Student: The target is arsenate reductase, possibly just one domain of it: MSPTPAPKPSVLFVCVHNAGRSQMAAGFLRELAGGSIEVRSAGSAPAETINPVAVDAMRELGIDITRNSPTLLDTDTVRTSDVVITMGCGDTCPIFPGKRYEDWVLDDPAGQGLDSVRRIRDEIRTRVEALIVDLAPDAGTKSTEPTITSTPITEAAAND
The starting design is an 82-residue minibinder: DEIKEEIEKNVKKLIKKEVKKYKKKGLKLDFDILFSKIFRKANKYLYKLKERLGLSDEEFAEYQFFMIQFLYFNLKEVLKNQ

Predicted structure:
Amino acid sequence: MSPTPAPKPSVLFVCVHNAGRSQMAAGFLRELAGGSIEVRSAGSAPAETINPVAVDAMRELGIDITRNSPTLLDTDTVRTSDVVITMGCGDTCPIFPGKRYEDWVLDDPAGQGLDSVRRIRDEIRTRVEALIVDLAPDAGTKSTEPTITSTPITEAAAND
Amino acid sequence: DEIKEEIEKNVKKLIKKEVKKYKKKGLKLDFDILFSKIFRKANKYLYKLKERLGLSDEEFAEYQFFMIQFLYFNLKEVLKNQ
């Protein structure tokens, strides 16, 4: 199958405060997708600042999330995103009919120490990696090694 | 927008009622706790509006966003002044 190049997919991560889970998820997706996915995050009731323990946990992996600020979720951001991923905001993220929503059940990093936040961070990374494979499968298979075709080819085929 | 005005009036009334109730009972005026309580009541009112006015699911979601944003800013302002 030779698909036509599609527009760049967009993902919106939503939690309550936009200070922990959604910021870490957005940080991972920006870093790991290499610009192949448009990344957004918001909170249904944003905090004033990003959770500093989440900042520290992400910095351990070389990812700086301090350039972002907690942002109030709005209609246009939800309406224009291809995928909306909710991370513990419950009913406070309104649902537009027909839009792709996923709910990621994750512990809340608020008020937790670095060890607990590391576990949450690592779970988020795993889910983001799977999301990249789903949304941008060619980007997730990039390799500098040429691959000899691993399946026998029938292209000794006559011209049809 | 008459529907937005109804939502604003309902949310302002709920904020005033819940803050007064919590103060009378000596309960902490925690933003997250109050936001959650008020949201639940305001959202119930909004479902009644949806049914009464025959709003589509898309219209309802738009009014939910309006309600949530209005609640967020107005509750923050009220609690700032306590």
Where do they meet?

Tutor: Mostly on target loops. Binder helix 2 faces the target's His17, Ala45, Asp91 and Thr92. Helix 3 covers its Ala45 to Glu48, Leu72 to Arg79, and Thr92 to Pro97 stretches. All structures and outcomes here come from computation rather than measurement.

Student: Does A61M with F73N weaken or strengthen the binder's grip?

Tutor: It greatly weakens the predicted grip. Binder Ala61 originally rests against target Phe96, and binder Phe73 against target Leu72. The variant has no reliable placement, and neither replacement can be blamed alone.

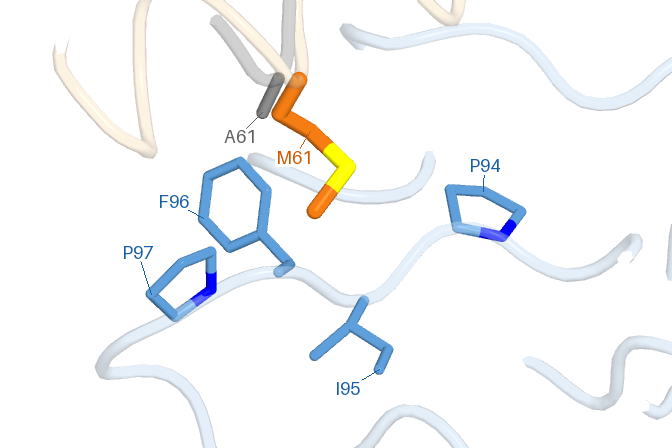
A61M near target Pro94, Ile95, Phe96 and Pro97, with the old side chain gray, the new orange and target residues blue. In every panel, a dashed line is a polar contact in that particular model; the text follows the consensus of the predictions, so the two can differ.

Student: Can K76L be regarded as beneficial?

Tutor: No, it is predicted to be detrimental. Binder Lys76 forms a salt bridge with target Glu48, while leucine finds no lasting contact. Losing the charge pair probably explains the decline.

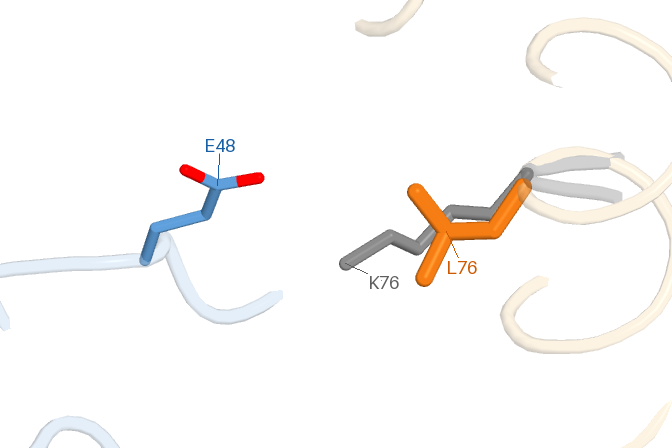
K76L beside target Glu48.

Student: Relative to the incumbent, is the I68L variant tighter or looser?

Tutor: Tighter, by prediction, and it becomes the incumbent. Leucine keeps target Pro94 and trades Thr92 for Ser44 and Leu72. Branching farther from the backbone may fit this spot better. Binder Arg40 also gains a salt bridge to target Asp91, although one bridge to target Arg79 and some packing on Phe96 disappear.

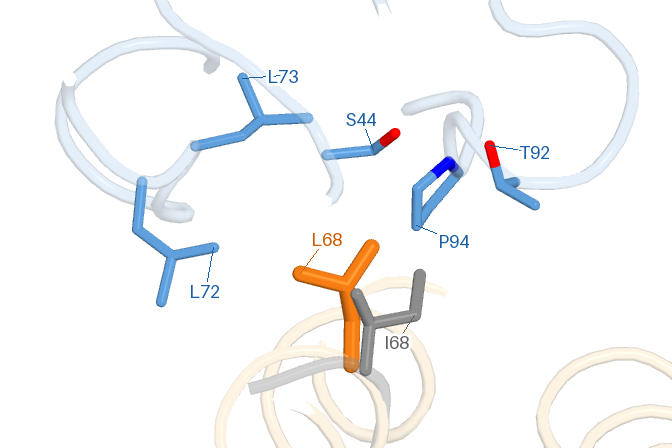
I68L among target Ser44, Leu72, Leu73, Thr92 and Pro94.

Student: Should D32H be considered a gain-of-binding variant?

Tutor: No, modelled binding falls sharply. Binder Asp32 hydrogen-bonds to target His17. Histidine still touches that residue but bonds to the target's Ala45 backbone instead, and binder Arg40 loses its salt bridge. Either change might contribute.

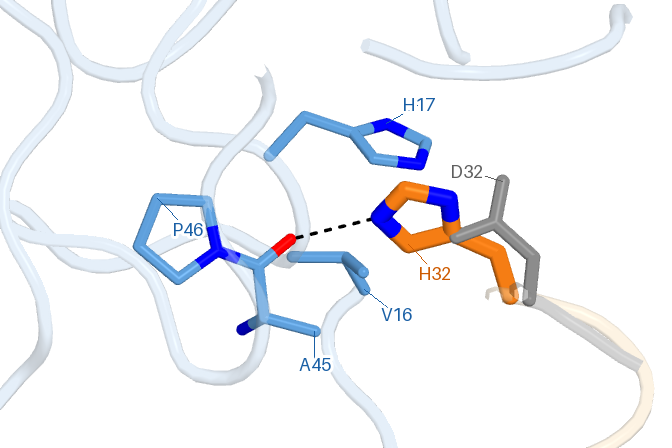
D32H near target Val16, His17, Ala45 and Pro46.

Student: What happens to binding if we go with F35W?

Tutor: It is expected to improve, so F35W joins I68L. Binder Phe35 lies against target Ala45 and Thr92; tryptophan keeps both and reaches Ser44. Its larger ring plausibly spans these loops more fully. Binder Phe65 also regains target Phe96.

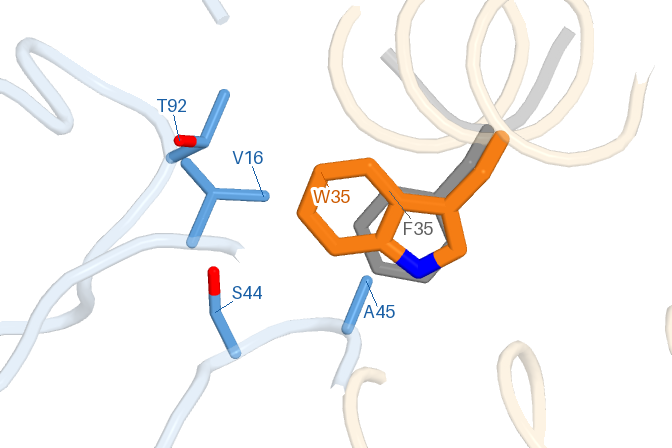
F35W with target Val16, Ser44, Ala45 and Thr92.

Student: Does E62W with F65S weaken or strengthen the grip?

Tutor: It weakens the computed grip severely. Binder Glu62 pairs with target Arg79 and touches Phe96, whereas tryptophan meets only Thr75. Binder Phe65 nestles among target Leu73, Asp74, Thr75, Val78, Pro94 and Phe96; serine keeps just Thr75, with a hydrogen bond, and Pro94. Other contacts shift too. Lost charge pairing and lost nonpolar burial could both matter.

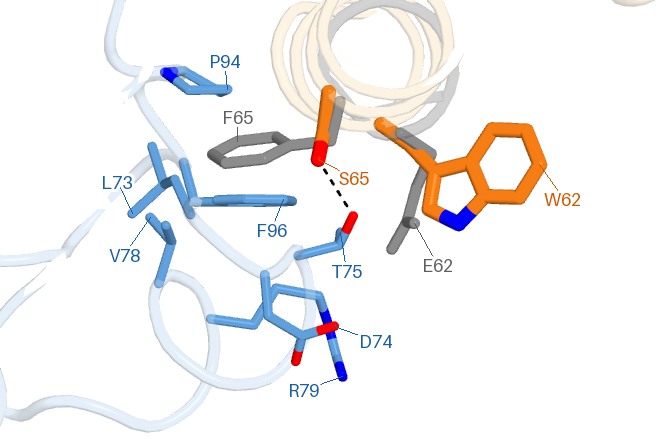
E62W and F65S near target Thr75, Val78, Arg79, Pro94 and Phe96.

Student: Is D32R beneficial for engaging the target?

Tutor: No, it is predicted to be inconsequential, and the incumbent stays. Arginine touches target His17 without aspartate's hydrogen bond, and binder Leu68 and Gln69 shed contacts. The bond to His17 therefore seems dispensable, at least with arginine here.

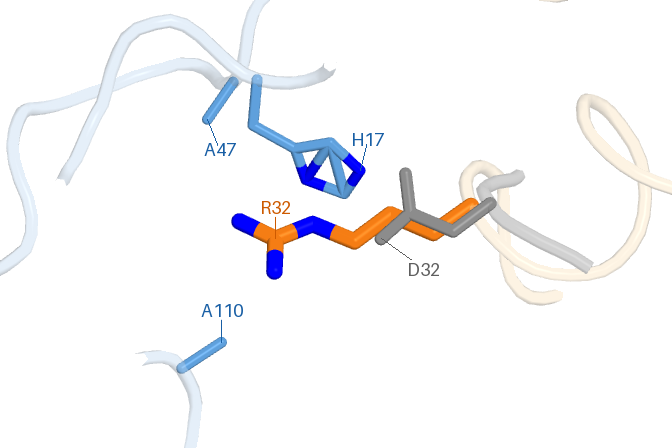
D32R with target His17, Ala47 and Ala110.

Student: Is the D32I variant tighter or looser than the incumbent?

Tutor: Far looser, as modelled. Isoleucine also touches target His17 without the hydrogen bond, and binder Gln69 loses its bond to target Leu73. Arginine shares those losses, so contacts don't explain the difference.

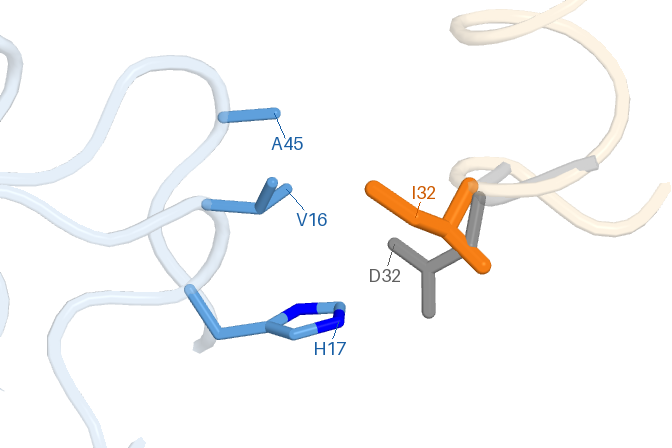
D32I near target Val16, His17 and Ala45.

Student: Does F65K count as a gain-of-binding variant?

Tutor: No, it loses predicted binding heavily. The binder's ring occupies the largely nonpolar patch around target Val78, Pro94 and Phe96, and with lysine no dependable bound arrangement emerges. Burying a charge there is probably costly.

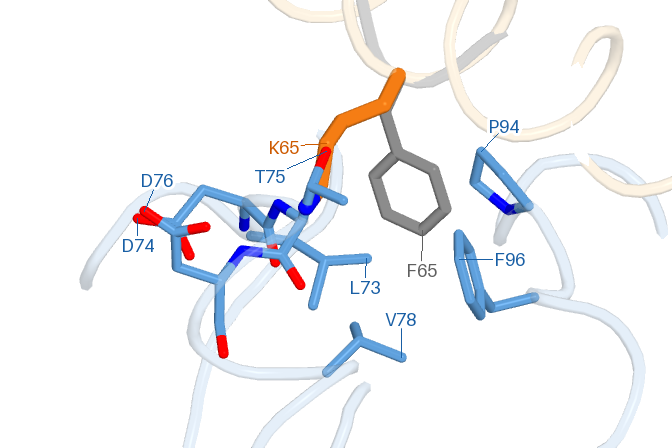
F65K laid onto the earlier design's pose, near target Leu73, Val78, Pro94 and Phe96.

Student: What happens to binding with Y72M?

Tutor: It is predicted to get much weaker. Binder Tyr72 lies on target Ala45, Pro46 and Leu72 and hydrogen-bonds to the Pro46 backbone. The variant's placement is uncertain, but methionine lacks both ring and hydroxyl, and either may matter.

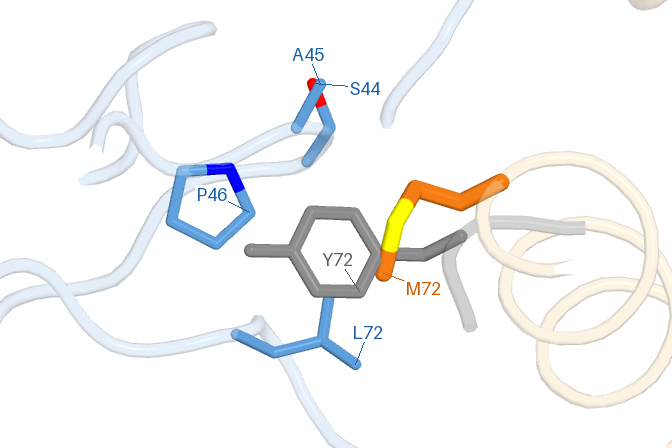
Y72M with target Ser44, Ala45, Pro46 and Leu72.

Student: Does F65Y weaken or strengthen the grip?

Tutor: Neither; the modelled grip is essentially unchanged, so the binder keeps Phe65. Tyrosine preserves the ring's contacts and adds a hydrogen bond to the target's Pro94 backbone. That bond may merely repay the cost of stripping water from the hydroxyl.

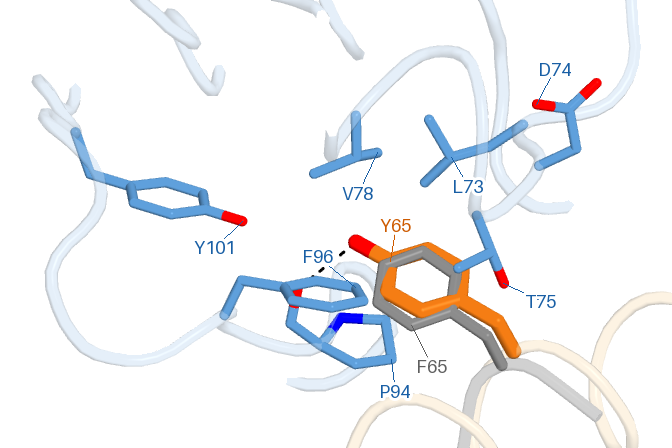
F65Y among target Leu73, Val78, Pro94, Phe96 and Tyr101.

Student: Can F65E be regarded as beneficial?

Tutor: No, it is computed to be highly detrimental. The ring's packing around target Val78 and Phe96 gives way to no trustworthy complex. Since both charges fail, this patch appears to prefer an uncharged ring.

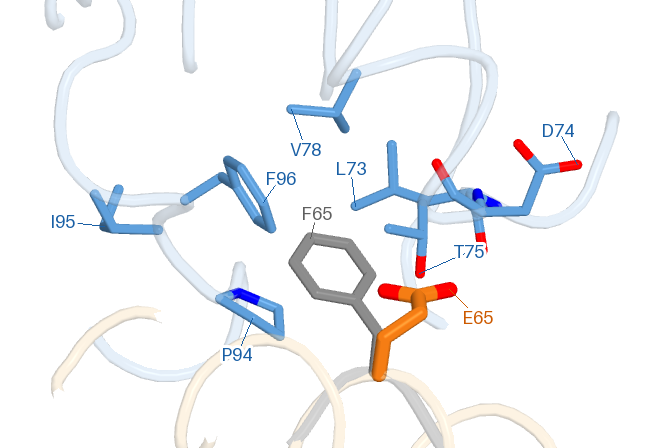
F65E laid onto the earlier design's pose, near target Leu73, Val78, Pro94 and Phe96.

Student: Against the incumbent, is Q64F with Q69I tighter or looser?

Tutor: Much looser, by prediction. Binder position 64 touches target Pro94 either way. Binder Gln69 rests on target Leu72 and hydrogen-bonds to the Leu73 backbone, while isoleucine only grazes that stretch. Binder Tyr72 also loses its backbone bond. These losses may be responsible, but neither replacement is tested alone.

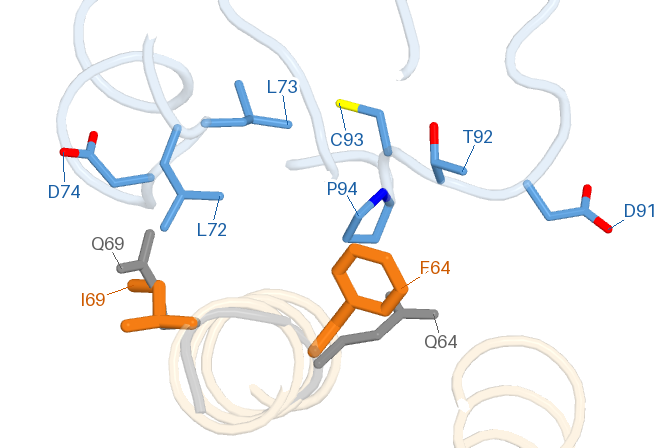
Q64F and Q69I near target Leu72, Leu73, Asp74 and Pro94.

Student: Should A61L be considered a gain-of-binding variant?

Tutor: No, expected binding drops steeply. Binder Ala61 sits against target Phe96, yet the larger leucine merely brushes Ile95 and Phe96. That suggests there is room only for something small.

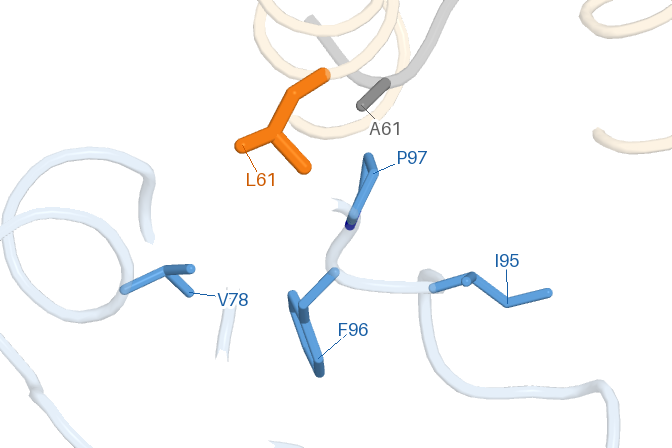
A61L with target Val78, Ile95, Phe96 and Pro97.

Student: What happens if we go with F39H and F73Y?

Tutor: Predicted binding improves, and both are carried forward. Binder Phe39 touches target Asp91 and Thr92, while histidine keeps only Thr92. Binder position 73 stays against target Leu72. More polar rings may suit these spots, but the contacts neither explain the gain nor assign the credit.

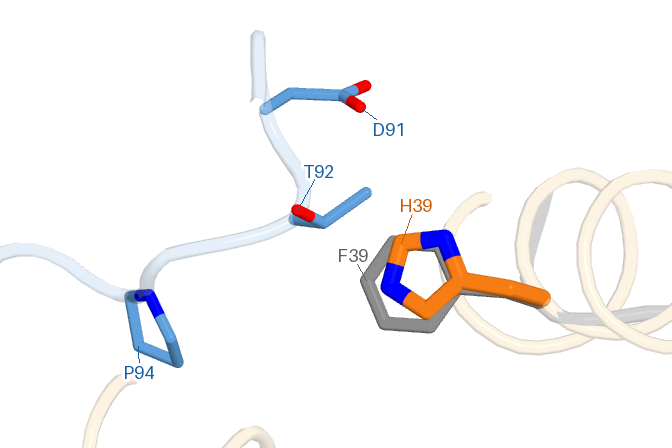
F39H near target Asp91, Thr92 and Pro94.

Student: Does F31Y weaken or strengthen the grip?

Tutor: It weakens the predicted grip. Binder Phe31 skims target Ala45, whereas tyrosine holds no persistent contact. Binder Tyr72 also loses its bond to target Pro46, so the effect may be indirect.

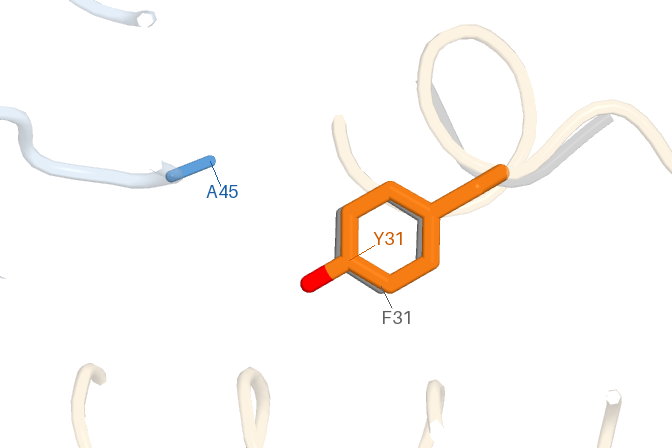
F31Y beside target Ala45.

Student: Which design is best overall?

Tutor: The one carrying I68L, F35W, F39H and F73Y, predicted to bind far better than the start: DEIKEEIEKNVKKLIKKEVKKYKKKGLKLDFDILWSKIHRKANKYLYKLKERLGLSDEEFAEYQFFMLQFLYYNLKEVLKNQ

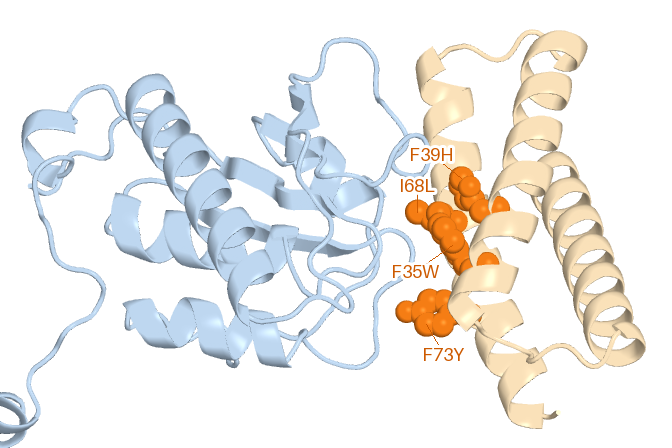
The final complex, with the target pale blue, the binder pale orange and side chains that differ from the start as orange spheres.

Student: What does this target want from a binder?

Tutor: The predictions favor aromatic anchors: phenylalanine or tyrosine at binder position 65 against target Val78, Pro94 and Phe96; Tyr72 reaching the target's Pro46 backbone; and Trp35 across target Ser44, Ala45 and Thr92. Around these, they favor the binder's Leu68, a small Ala61, and His39 with Tyr73 as a pair.

They also favor complementary charges, with binder Lys76 facing target Glu48 and, less directly tested, binder Glu58 and Glu62 facing target Arg79. Binder position 32 accepts aspartate or arginine beside target His17.

In the binder, they argue against charge at 65, bulk at 61, methionine at 72, leucine at 76, histidine or isoleucine at 32, and tyrosine at 31.